Mutations in a minibinder against a homing endonuclease

The target was a homing endonuclease from unclassified Caudoviricetes.

Target sequence: MEIWKDIKGYENKYQVSNKGNIRNIKTGKQLKIQFYKSGYCYIDLYCDGINKHYLIHRLVAQAFIPNPNNFPCINHKDGKRSNNNVDNLEWCTQQYNVNYGNCRELQARKTRKQVYGISIQTGDKTRIFNSLKDAAEWCKTRGYPKASQGGITYALYSKNHTIYGYYWYFV

Starting binder: SPLLRTPAAMVMARQLRRRVRRLARRGELTRSNAGRQLRRLKRALMRAGDRFGDVEAVPPLVDQARRLVREALAQ

This is the structural model for those sequences.
């Protein structure tokens, strides 16, 4: 259910929704939201001849989420910076916001598929690589300077499982 | 945050302080021209934050600059 609230300083002109939409009060039409390359959403709002720049998630949090501790930052709980539903937002310290992103990256690394190689020549097993990129970089040091993670991916899904002198398997 | 610790953010804040102080010394600092300087800073910091993937670090920097401007206007 979409709920609309006035934007502070624009009480006669613009509203923000709990889903991260912006509308003009007089026309009821939603404004086009713009995206940074980093995934954050923004919009420019006009009042009294002045154009001001706003981050959508901040407009949502300021309208719908109490901030009694005056926290300076807002975290996206699912890590998707364009998901500005109020349920995905929380006020936080700057340190928490930074650490939250680091924790999600560490968790993503743990869920990446690990791989290993078996030498075609000797049958010797490599160490376990934590990513396809790590395996490819290792291959570059073993006489295959143009080795790539795309090459390792190709081998992993091919019938013969081979590239760069090794059979490649998922752990 | 990478943005909070970069020389670019420090340079931008220093440039704002310098411009505001110059206007104040001349008796020319107004709410209008101080607001324009803050909007310039915010937009520059947003562009830098987007480049470093760190846009959420920008609001605290702008708040700090806003406090500096408010203090200068009160004098």
């Amino acid at each position: 259910m979409e709920i609309w609230k006035d934007i502070k300083g624009y009480e006669n002109k613009y509203q923000v929704s709990n889903k991260g939409n912006i509308r003009n009060i007089k026309t009821g039409k939603q404004l086009k939201i713009q995206f940074y390359k980093s995934g954050y959403c923004y919009i420019d709002l006009y009042c009294d001849g002045i154009n001001k720049h706003y981050l959508i998630h901040r407009l949502v949090a300021q309208a719908f989420i109490p901030n009694p501790n005056n926290f300076p930052c807002i975290n996206h709980k699912d890590g998707k910076r364009s998901n500005n539903n109020v349920d995905n937002l929380e006020w936080c310290t700057q340190q928490y916001n930074v650490n939250y992103g680091n924790c999600r990256e560490l968790q993503a690394r743990k869920t990446r598929k690990q791989v290993y190689g078996i030498s075609i020549q000797t049958g010797d097993k490599t160490r376990i690589f934590n990513s396809l990129k790590d395996a490819a970089e290792w291959c570059k040091t073993r006489g295959y300077p143009k080795a790539s993670q795309g090459g390792i991916t190709y081998a992993l899904y091919s019938k013969n499982h081979t590239i760069y002198g090794y059979y490649w398997y998922f752990v | 945050s990478p943005l909070l610790r970069t020389p670019a953010a420090m340079v931008m804040a220093r440039q704002l302080r310098r411009r505001v102080r110059r206007l104040a010394r001349r008796g020319e600092l107004t709410r209008s021209n101080a607001g324009r300087q803050l909007r310039r800073l915010k937009r520059a910091l947003m562009r830098a934050g987007d480049r470093f993937g760190d846009v959420e670090a920008v609001p605290p920097l702008v708040d700090q600059a806003r406090r500096l401007v408010r203090e200068a206007l009160a004098q």

All structures and effects on binding described here were computed, and none has been tested by experiment.

Trial 1. Arg67Glu, in the binder's helix 3, gave a large predicted gain over the starting design. Neither side chain touched the target consistently, so local contacts did not explain the result, but the binder shifted. Its Lys42 traded a hydrogen bond to the backbone of target His53 for packing against that residue and a salt bridge with target Asp44. Binder Met46 left target Leu55 and gained Tyr36, while binder Arg39 lost target Ile50. The variant became the parent, the design on which further mutations were made.

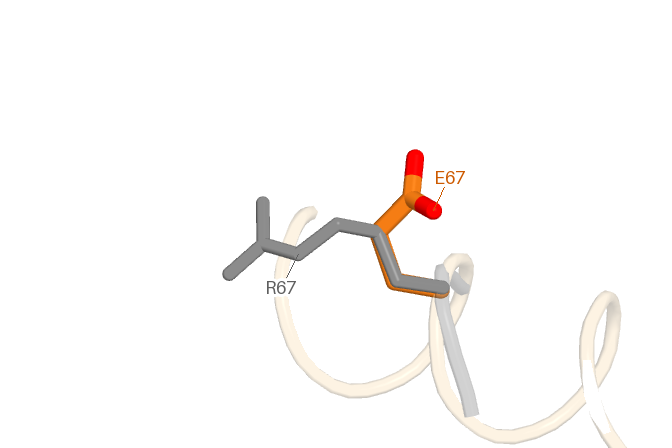
Arg67Glu, with the old binder overlaid on the new pose and the old side chain gray and the new one orange; target residues are blue in close-ups, though none is near enough to appear here. Here and below, any dashes link polar atoms that lie close in one sampled model; a bond that most other predictions lack is treated as absent in the text.

Trial 2. Glu56Thr, in helix 3, was predicted to impair binding severely. The glutamate had formed a salt bridge with target Arg58, hydrogen-bonded to His57 and packed against Leu55. The variant could not be placed reliably on the target, probably because neutral threonine could not replace a carboxylate facing arginine and histidine. The parent was kept.

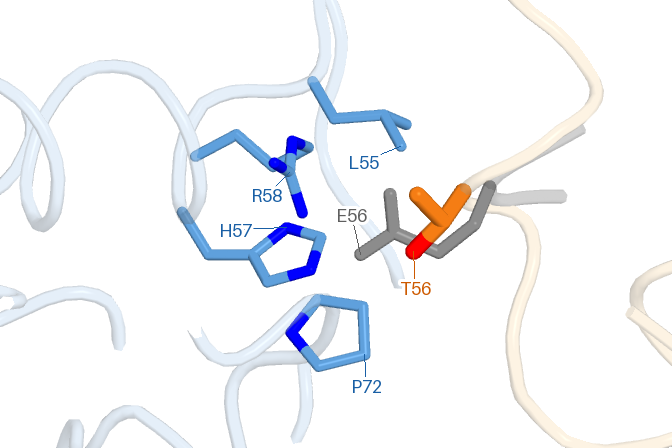
Glu56Thr with target Leu55, His57, Arg58 and Pro72.

Trial 3. Lys42Arg, in helix 2, made the binder much less likely to bind, by the model. Lysine had paired with target Asp44 and rested against His53, whereas the arginine variant had no dependable binding position. Since the positive charge was preserved, the broader guanidinium group may have fitted poorly beside these residues. Lys42 stayed.

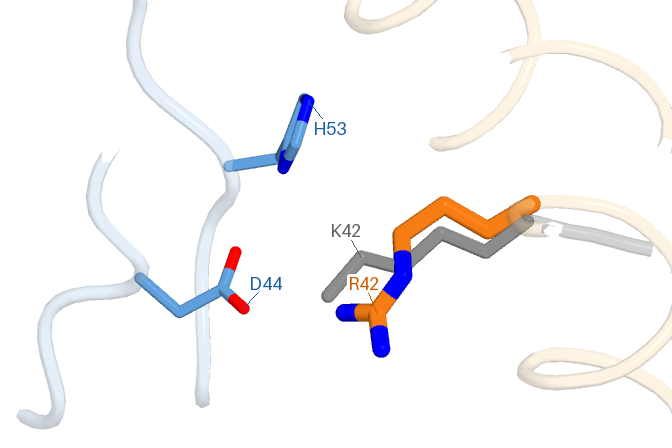
Lys42Arg, overlaid on the parent's pose, with target Asp44 and His53.

Trial 4. Ser32Ala and Asp50Glu, both in helix 2, were together predicted to stabilize the complex. Position 32 had no lasting target contact in either form. Asp50 had packed against target Tyr36 and Lys37 and hydrogen-bonded to the Ser38 side chain and the backbone of the Lys37–Ser38 loop. The longer Glu50 kept the side-chain bond and packed against Tyr40 instead. As the binder shifted, its Met46 left target Tyr42 and His53 and gained Tyr40, its Phe52 backbone bonded to target Gln94, and its Glu56 packed against target Arg58. The salt bridge from binder Lys42 to target Asp44 was lost. Neither mutation could be credited separately, and both were carried forward.

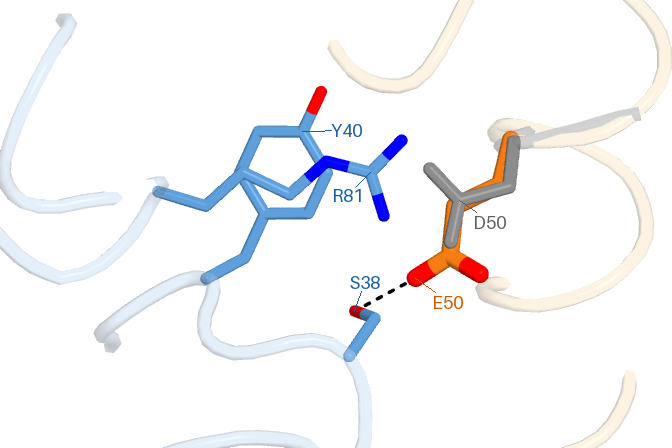
Asp50Glu, with the old binder overlaid on the new pose, beside target Ser38, Tyr40 and Arg81.

Trial 5. Val62Asn, in helix 3, brought a large predicted loss. Valine had lain against the ring of target His53, and with asparagine the placement of the binder became uncertain. A polar amide was probably a poor substitute for that small hydrophobic surface, and asparagine also tends to weaken helices. The mutation was dropped.

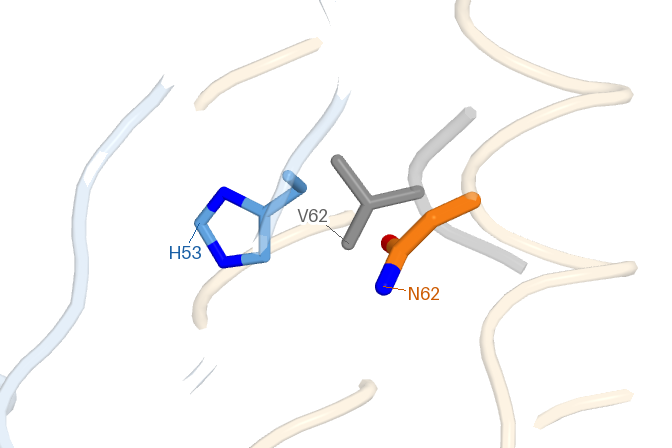
Val62Asn, overlaid on the parent's pose, with target His53.

Trial 6. Glu50Arg in helix 2 and Val55Met in helix 3 were jointly predicted to destabilize the complex greatly. Glu50 had hydrogen-bonded to target Ser38 and leaned on Tyr40, while Val55 had packed against target Tyr40 and Leu55. No well-defined complex emerged. The charge reversal, the longer hydrophobic side chain or both could have been responsible, and neither mutation was kept.

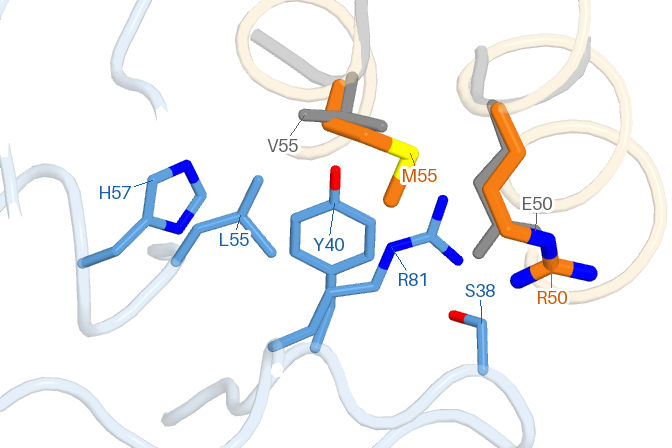
Glu50Arg and Val55Met, overlaid on the parent's pose, with target Ser38, Tyr40, Leu55, His57 and Arg81.

Trial 7. Glu56Asp left predicted binding about the same. Aspartate preserved the hydrogen bond to target His57 and both the salt bridge and packing with Arg58. Contact with target Cys73 disappeared, as did that between binder Arg66 and target Asn51. Set beside the threonine result, this suggested that the carboxylate mattered more than side-chain length. The parent retained Glu56.

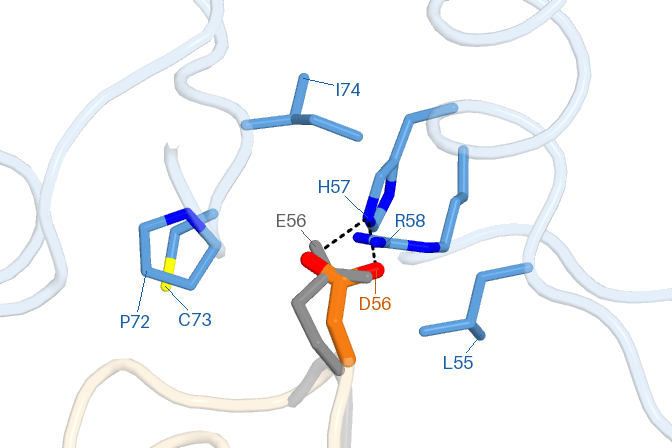
Glu56Asp with target Leu55, His57, Arg58, Pro72, Cys73 and Ile74.

Trial 8. With Asp54Asn, in the loop before helix 3, the binder was far less likely to bind, by the model. Aspartate had only grazed target Gln94, yet the variant lacked a reliable pose. So slight a contact did not explain the result. The negative charge may have supported the start of helix 3 or suited the positively charged target surface nearby. Asp54 remained.

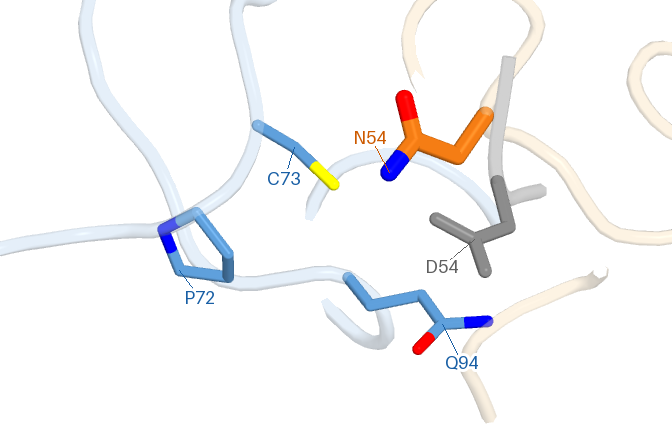
Asp54Asn, overlaid on the parent's pose, with target Pro72, Cys73 and Gln94.

Trial 9. Val55Met, this time alone, produced a large predicted loss. Valine had nestled against target Tyr40 and Leu55, and methionine left the binder without a convincing position. Both are hydrophobic, so the site probably needed valine's compact shape. This mutation was enough to account for the outcome of trial 6, leaving the effect of Glu50Arg unknown. The parent was unchanged.

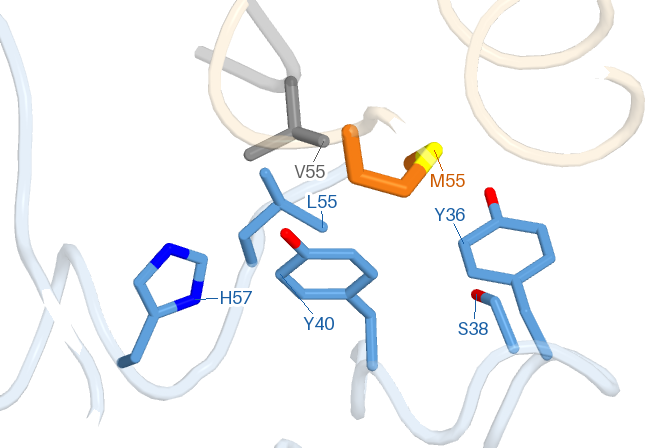
Val55Met with target Tyr36, Ser38, Tyr40, Leu55 and His57.

Trial 10. Glu56Arg was predicted to destabilize the complex severely. Glutamate had engaged target His57, Arg58 and Cys73, whereas the variant could not be positioned with confidence. Arginine removed the carboxylate that glutamate and aspartate shared, and would presumably have repelled target Arg58. It was discarded.

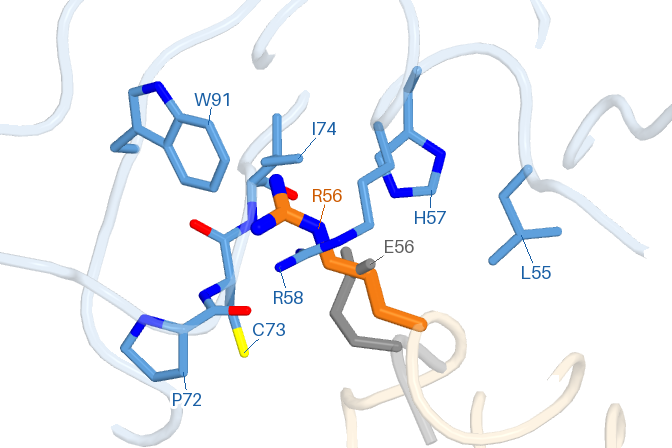
Glu56Arg, overlaid on the parent's pose, with target residues including Leu55, His57, Arg58 and Ile74.

Trial 11. Ala13Arg, in helix 1, was predicted to improve binding greatly. Neither residue made a persistent target contact, so the effect appeared to be indirect. The binder shifted again, bringing its Pro2 against target Pro72 and restoring the salt bridge from its Lys42 to target Asp44. Binder Met46 returned to target Tyr42, and both it and Glu50 left Tyr40. The bond from the binder's Phe52 backbone to target Gln94 was also lost. This variant became the parent.

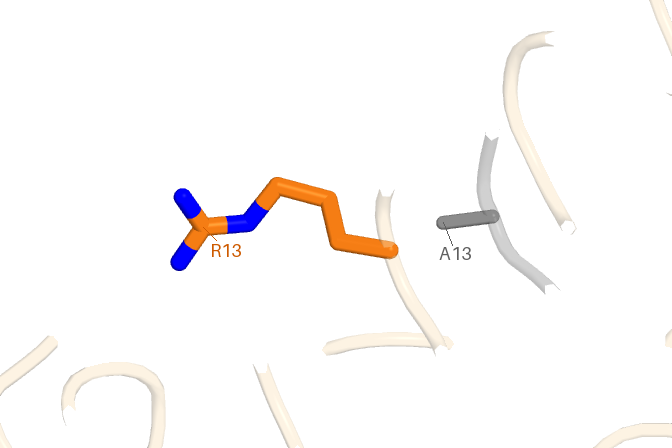
Ala13Arg, with the old binder overlaid on the new pose and no target residue near enough to be drawn.

Trial 12. Met46Arg, in helix 2, resulted in a predicted loss. Arginine packed against the same target residues as methionine had, namely Tyr36, Tyr42 and His53. Elsewhere, binder Val58 gained contact with target His53 and binder Glu56 lost target Tyr40. The aromatic patch probably suited a neutral side chain better than a charged one that was costly to strip of water. Met46 was kept.

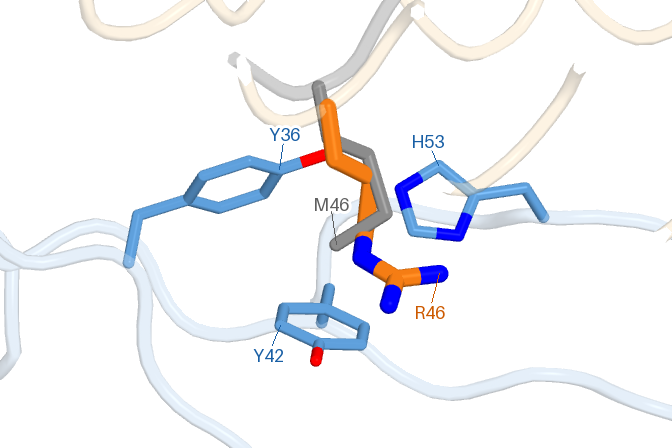
Met46Arg with target Tyr36, Tyr42 and His53.

Trial 13. Asp63Leu, in helix 3, was predicted to impair binding. Aspartate had merely brushed target Lys52, whereas leucine packed against it, and binder Glu56 lost contact with target Leu55. The added packing may not have made up for removing a negative charge near the lysine. The parent kept Asp63.

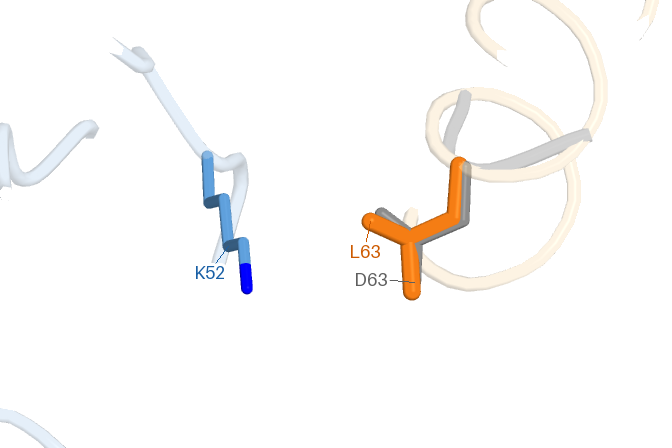
Asp63Leu, with the old binder overlaid on the new pose, beside target Lys52.

Trial 14. Glu50Leu and Glu56Leu together made the binder much less likely to bind, by the model. In this parent, Glu50 had packed against target Tyr36 and Lys37 and hydrogen-bonded to Ser38 and the loop backbone. Glu56 had bonded to target His57 and Arg58 while lying against Tyr40 and Leu55. Leucine could supply none of the polar interactions, and no reliable complex was obtained. Earlier trials made losing the carboxylate at position 56 a plausible cause, but the mutations were not separated. Both were dropped.

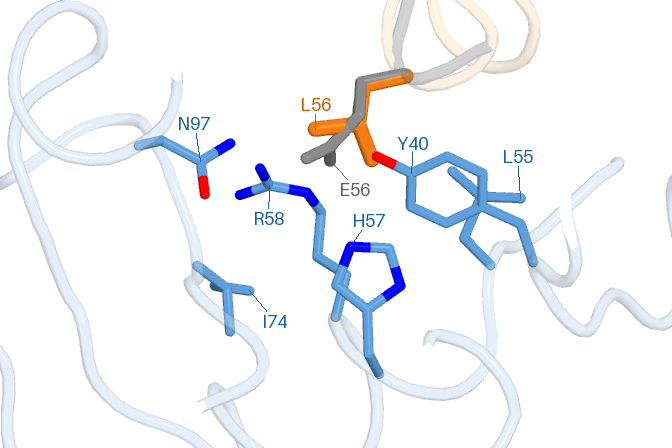
Glu56Leu, overlaid on the parent's pose, with target residues including Tyr40, Leu55, His57 and Arg58.

Trial 15. Val58Asn, in the binder's helix 3, led to a large predicted loss. Valine had only lightly touched target Tyr36 and His53, while asparagine formed a hydrogen bond to Tyr36. The contacts alone did not explain the decline. Burying an amide near the aromatic patch, or disturbing the helix, may have cost more than the bond returned. The parent was retained.

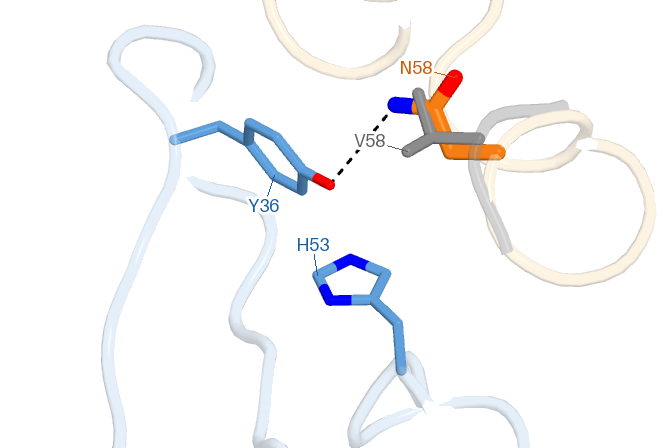
Val58Asn with target Tyr36 and His53.

The best design came from trial 11. It carried Ala13Arg, Ser32Ala, Asp50Glu and Arg67Glu, had a confidently modeled interface, and represented a large predicted gain over the start.

Final binder: SPLLRTPAAMVMRRQLRRRVRRLARRGELTRANAGRQLRRLKRALMRAGERFGDVEAVPPLVDQARELVREALAQ

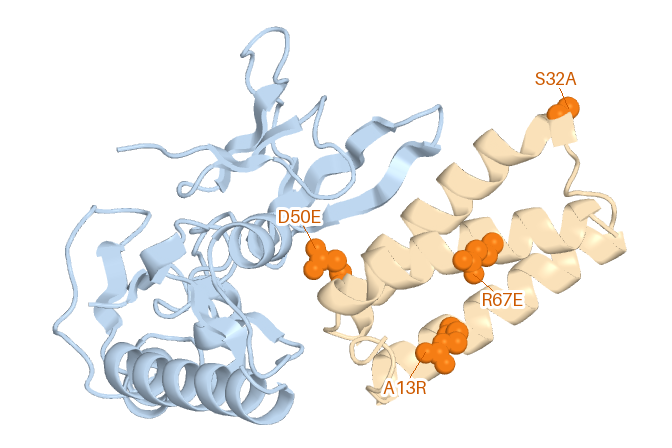
The final complex, with the target pale blue, the binder pale orange and the side chains that differ from the start shown as orange spheres.

Against this target, the predictions favored a hydrophobic center bordered by specific polar contacts. Binder Met46, Val55, Pro59 and Val62 covered the target strands bearing Tyr36, Tyr40, Tyr42, His53 and Leu55. The preferred side chains were neutral methionine at 46 and compact valine at 55, 58 and 62. Around them, the models favored a carboxylate at 56, either glutamate or aspartate, facing target His57 and Arg58, and lysine at 42 facing target Asp44. An acidic residue at 50 hydrogen-bonded to the target's Lys37–Ser38 loop, though its contribution was never isolated. At the edges, binder Pro2 and Leu3 met target Pro72 and Arg58, and binder Arg66 met target Ile50 and Asn51, but these positions were not varied.

The predictions argued against larger replacements at binder positions 42 and 55, charged or polar substitutions in the hydrophobic center, and removing the negative charge at 54, 56 or 63, even where a new contact appeared. They also favored attention to positions outside the interface, since Arg13 and Glu67 each brought a large predicted gain and a shifted pose without any steady contact with the target.